A binder for CowN, a protein that sustains nitrogen fixation, has to solve two chemical problems at once. The site on this betaproteobacterial target is mostly helical, and it mixes leucines and phenylalanines with arginine and aspartate side chains. Covering the oily groups means pushing water away, which is costly for any nearby charge left without a partner.

The target sequence: MSTPPSPCCAAQPDRYVSFKGIDCDGNARRLMDILLRLRSEDPDEQTLLKLFKERRAATTGVRCDDLLLLASFVNPVRELFERHHDQEALDLLEQLEEQCF

The starting binder, a nanobody: EVQLLESGGGEVQPGGSLRLSCAASGFTISDSIVSWYRQAPGKQREWVSIIDDFGTNLYAESVKGRFTISRDNAKNTLYLQMSSLRAEDTAVYYCARPAPYYDGGPRRVHALYWGQGTLVTVKP

All structures and binding effects here come from computation, and however reasonable they look, none has been measured. Residues are numbered sequentially along each chain, without an antibody numbering scheme.

At the start, the nanobody's CDR2 loop sits around target Arg55, while CDR3 reaches across target Tyr16, Leu67 and Cys100. CDR1 and the framework add contacts along the target helix carrying Phe73 and Pro76. Each step is made from the best design so far and compared with it.

The first step, D52W in CDR2, is expected to hurt. Binder Asp52 forms a salt bridge with target Arg55, and with tryptophan there the complex cannot be modelled with confidence. Losing the charge and adding a bulky ring could both contribute, and the aspartate stays.

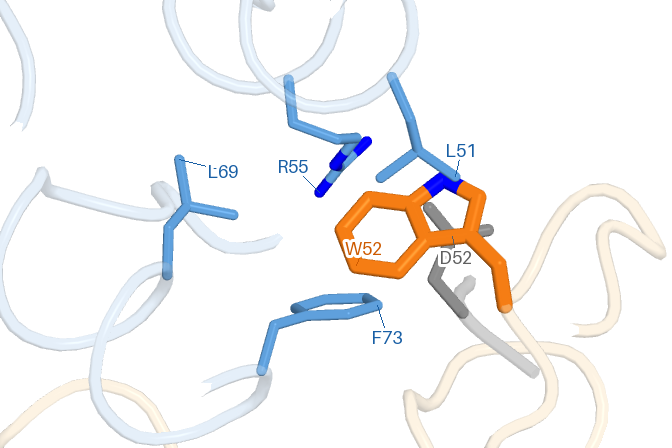
D52W beside target Leu51, Arg55 and Phe73, with the old side chain in gray, the new one in orange and target residues in blue. Each close-up shows one of several predicted models, with close polar atoms joined by dashes; the text goes by what most predictions agree on, which may be fewer bonds.

Next door, D53K gives a predicted loss. Binder Asp53 also pairs with target Arg55, and it rests against target Val62 while hydrogen bonding to that residue's backbone. The lysine variant has no reliable pose, plausibly because it sets one positive charge against another. It is dropped.

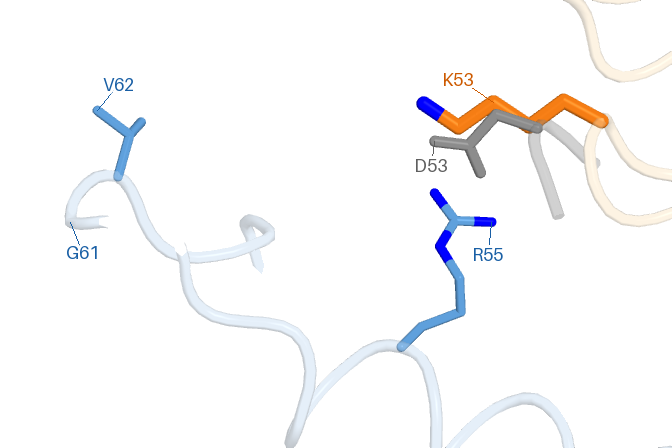
D53K with target Arg55, Gly61 and Val62.

In CDR3, Y102F is predicted to be tolerated, with no real change. Binder Tyr102 lies against target Tyr16, whereas phenylalanine, lacking the hydroxyl, only grazes target Pro5 in a shifted pose. Binder Arg108 gains a backbone hydrogen bond with target Phe101, but some packing is lost, as is the bridge from binder Arg107 to target Asp25. These changes may cancel, and tyrosine stays.

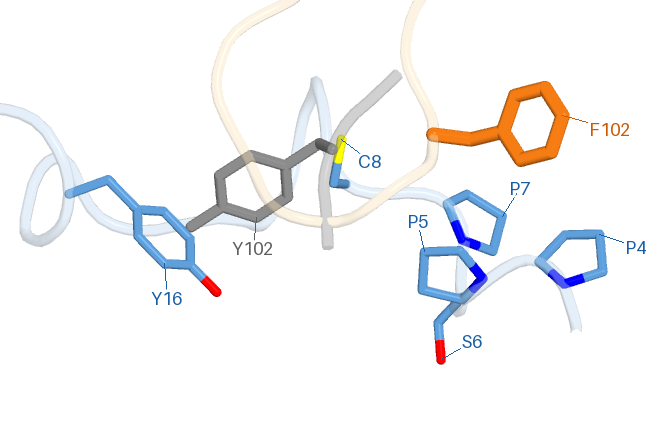
Y102F near target Pro5 and Tyr16.

R108I, further along CDR3, leaves predicted affinity about level. The arginine leans on target Cys100, while the isoleucine just brushes target Arg15 and Tyr16. The pose moves, and binder Val109 comes away from target Leu68 and Ala71. Arginine seems dispensable here, but the substitution offers no advantage and is not kept.

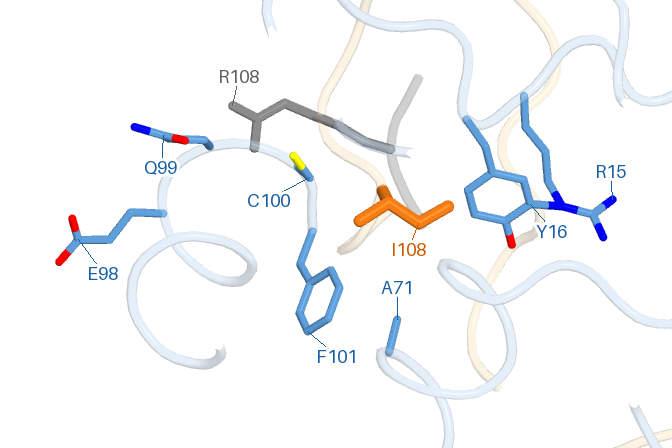
R108I among target Arg15, Tyr16 and Cys100.

With P106T, also in CDR3, predicted affinity rises. The proline sits against target Ser18 and Phe19, and the threonine makes only glancing contact with target Tyr16. Elsewhere, binder Leu58 picks up target Leu48 as binder Phe54 leaves target Ala58. The local contacts do not explain the gain, though releasing proline's backbone constraint may let the loop settle differently. This becomes the best design so far.

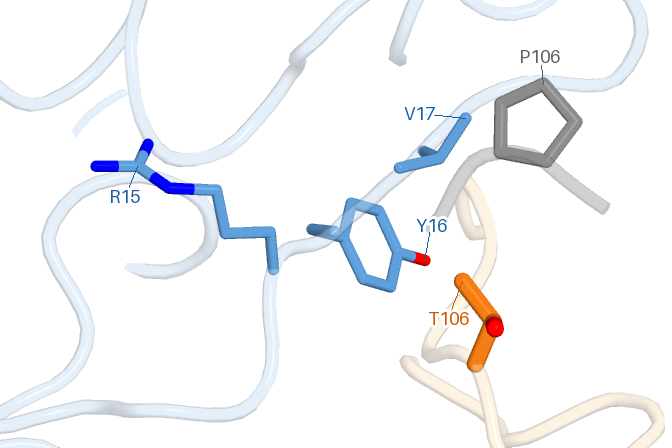
P106T near target Arg15, Tyr16 and Val17, with the old binder laid onto the new pose.

P98A, near the base of CDR3, is predicted to be very damaging. In the current design, binder Pro98 nestles against target Leu68 and Ser72, and the alanine variant cannot be placed with confidence. Alanine offers less surface and a freer backbone, so the ring may matter both for packing and for directing the loop. Proline is retained.

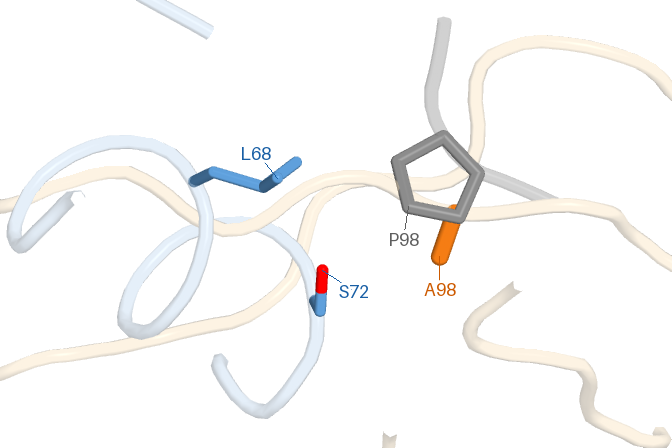
P98A laid onto the earlier design's pose, beside target Leu68 and Ser72.

The CDR3 substitution V109H is expected to hurt. Binder Val109 now only skims target Cys100 and Phe101, and histidine finds no lasting contact. The pose shifts, and the salt bridge from binder Asp52 to target Arg55 is lost. A larger, more polar side chain here apparently disturbs even another loop's contacts, so valine stays.

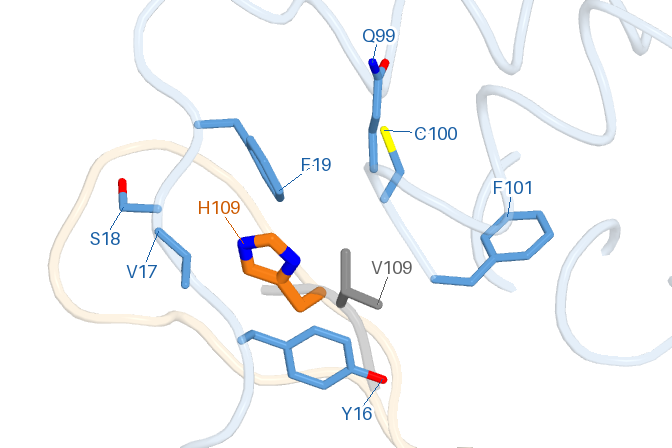
V109H with target Tyr16, Cys100 and Phe101 among its surroundings.

Changing CDR2 and CDR3 together, D52K/V109L brings a large predicted loss. The parent has binder Asp52 paired with target Arg55 and binder Val109 lightly touching the target's C-terminus, but the variant yields no trustworthy pose. Charge reversal beside Arg55 is a likely cause, consistent with D52W, although the leucine's share cannot be separated. Neither is kept.

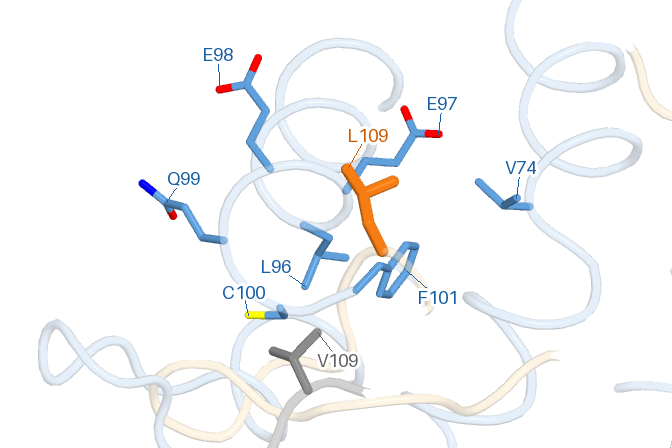
V109L laid onto the earlier design's pose, near target Gln99, Cys100 and Phe101.

T56I in CDR2 is predicted to be neutral. Threonine and isoleucine both rest on target Leu51, and the variant adds a contact between binder Ile50 and target Pro76. Both side chains branch at the beta carbon, and that shared shape may be all this contact needs. The design keeps threonine.

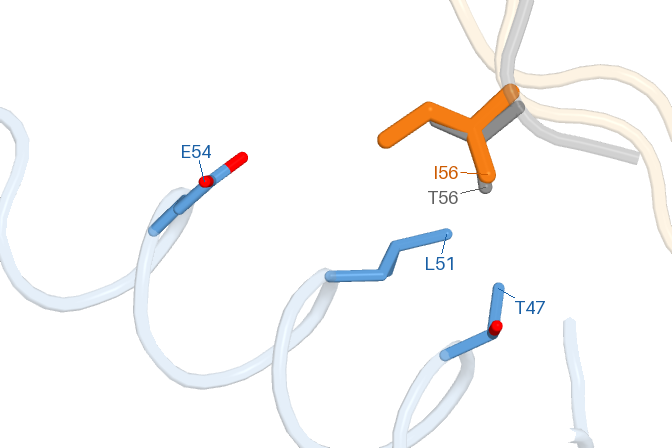
T56I beside target Thr47, Leu51 and Glu54.

After F54Q, in the same loop, predicted affinity is essentially unchanged. The ring of binder Phe54 lies against target Arg55, whereas glutamine holds no steady contact. The pose shifts and binder Arg107 leaves target Leu67. The ring therefore seems to add little, though without a gain the substitution is set aside.

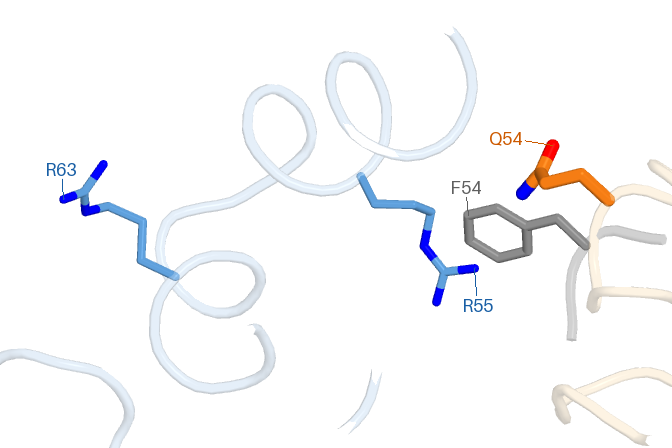
F54Q with target Arg55 and Arg63.

With R107I in CDR3, predicted affinity falls. Binder Arg107 forms salt bridges with target Asp25 and Asp65 and touches target Leu67. Isoleucine scarcely reaches target Asp65 and Leu68, and the altered pose also costs binder Asp52 its salt bridge and binder Leu58 and Pro98 some packing. A short hydrocarbon cannot pair with the acids, which probably explains the result. Arginine stays.

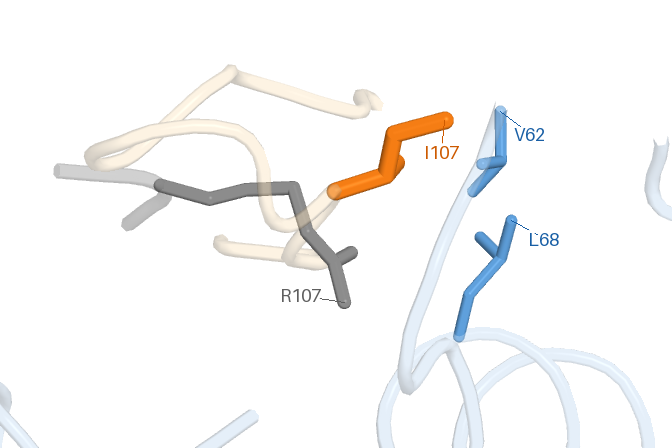
R107I near target Val62 and Leu68, with the old binder laid onto the new pose.

P98D is expected to hurt badly. The proline's contacts with target Leu68 and Ser72 give way to a complex too uncertain to interpret. A carboxylate is a poor neighbor for leucine, but uncharged alanine also fares badly, so losing the proline itself is the simpler explanation. The variant is discarded.

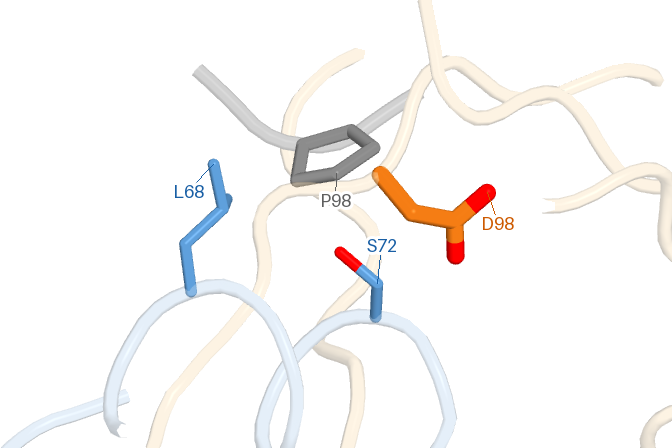
P98D laid onto the earlier design's pose, next to target Leu68 and Ser72.

H110G, late in CDR3, produces a large predicted gain. Histidine and glycine alike only graze target Phe101, and binder Arg107 loses its contact with target Leu67, so the contacts do not account for the improvement. Glycine may relieve crowding or permit a backbone shape that is difficult for histidine. It joins Thr106 in the best design so far.

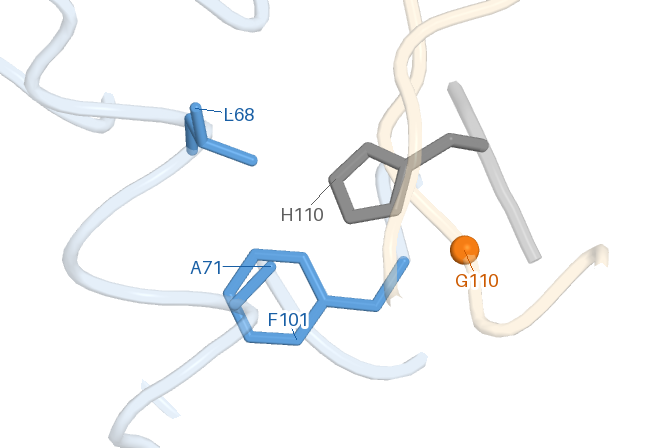
H110G with target Leu68, Ala71 and Phe101.

The pair F54G/R108K is expected to help. In CDR2, glycine gives up the ring's contact with target Arg55. In CDR3, lysine does what arginine does in the parent, hydrogen bonding to the backbone of target Gln99 and resting on target Cys100. No new contact explains the gain, and neither substitution is tested alone. Both are carried forward.

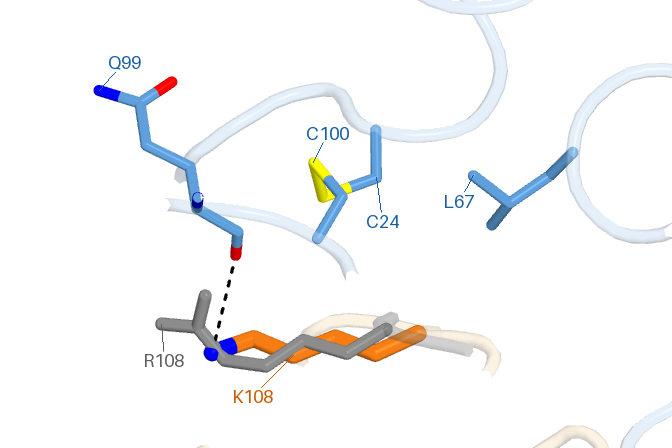
R108K among target Cys24, Leu67, Gln99 and Cys100.

Under T106A/R107D, at adjacent CDR3 positions, predicted affinity falls sharply. Binder Thr106 by now sits against target Ile22 and Cys24, with Arg107 bridging target Asp25 and Asp65. Neither replacement keeps a stable contact. As the pose shifts, binder Lys108 moves its hydrogen bond to the backbone of target Glu98, and binder Trp47 gains one to target Glu79. Repulsion between aspartates is a reasonable suspect, though the alanine may contribute. Both are rejected.

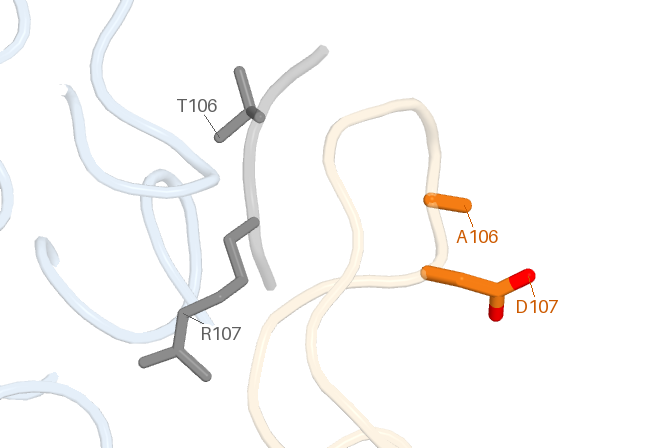
T106A/R107D with the old binder laid onto the new pose and no target residue near enough to draw.

A111F, toward the end of CDR3, is predicted to be advantageous. Binder Ala111 has no consistent contact, while phenylalanine reaches target Ser72. Binder Tyr101 also gains a hydrogen bond to the backbone of target Phe101. The ring probably fills space against the helix that a methyl group leaves open, and it enters the best design so far.

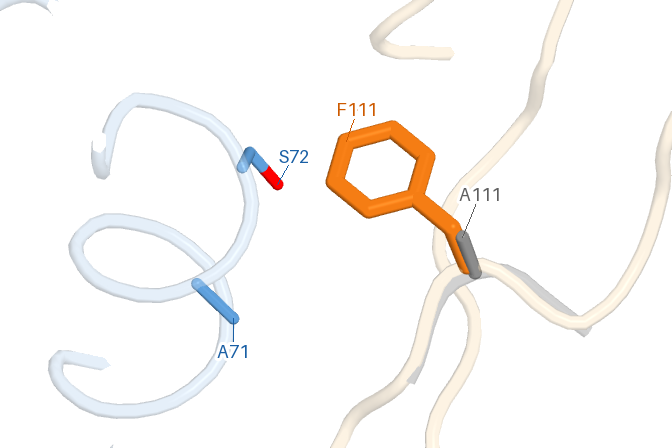
A111F beside target Ala71 and Ser72.

L58H/R107W gives a large predicted loss. Binder Leu58, in CDR2, fits among target Asp44, Thr47, Leu48, Phe73 and Pro76, while binder Arg107 pairs with target Asp25 and Asp65. No dependable pose emerges for the variant. Putting a polar ring in a largely oily patch could be responsible, as could removing the acids' partner, and neither substitution is kept.

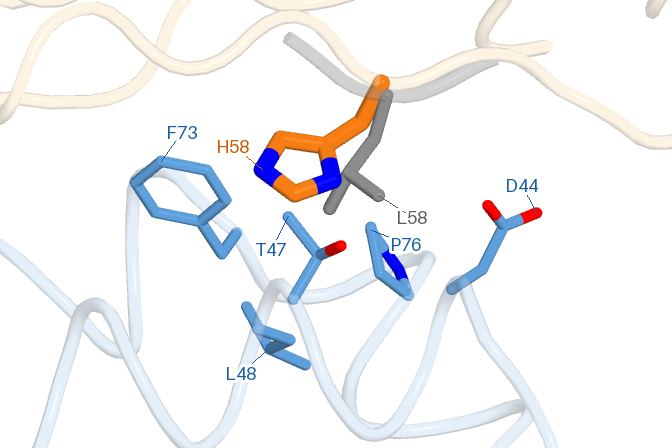
L58H laid onto the earlier design's pose, among target Asp44, Thr47, Leu48, Phe73 and Pro76.

The best design overall carries F54G/P106T/R108K/H110G/A111F. Its interface is modelled with confidence, and it shows a large predicted gain over the start.

Its sequence: EVQLLESGGGEVQPGGSLRLSCAASGFTISDSIVSWYRQAPGKQREWVSIIDDGGTNLYAESVKGRFTISRDNAKNTLYLQMSSLRAEDTAVYYCARPAPYYDGGTRKVGFLYWGQGTLVTVKP

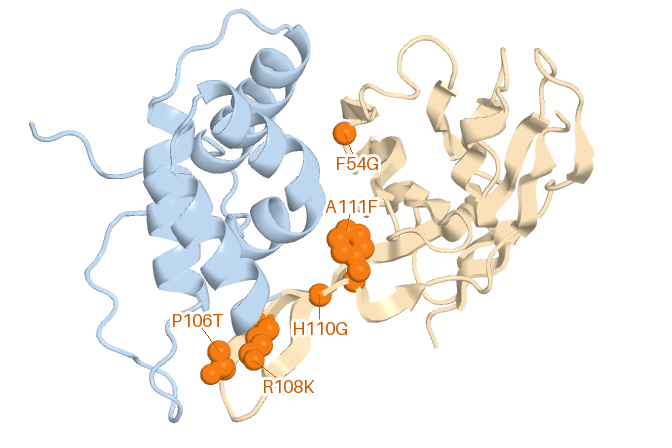
The whole final complex, with the target in pale blue, the binder in pale orange and side chains that differ from the start as orange spheres.

The predictions favor a binder that answers CowN's charges, with aspartates at binder positions 52 and 53 facing target Arg55 and an arginine at 107 facing target Asp25 and Asp65. Alongside these pairs, binder Ile33, Trp47, Ile50 and Leu58 cover the surface around target Phe73 and Pro76, although none of them is tested alone. Proline at binder position 98 and a compact valine at 109 meet target Leu68.

Elsewhere in the binder's CDR3, the predictions prefer threonine to proline at 106, glycine to histidine at 110, and a phenylalanine at 111 that can reach target Ser72. Binder positions 54, 56, 102 and 108 are more forgiving, with Gly54 and Lys108 favored as a pair. The changes to avoid are removing or reversing the charges at 52, 53 and 107, placing histidine at 109, and replacing Pro98.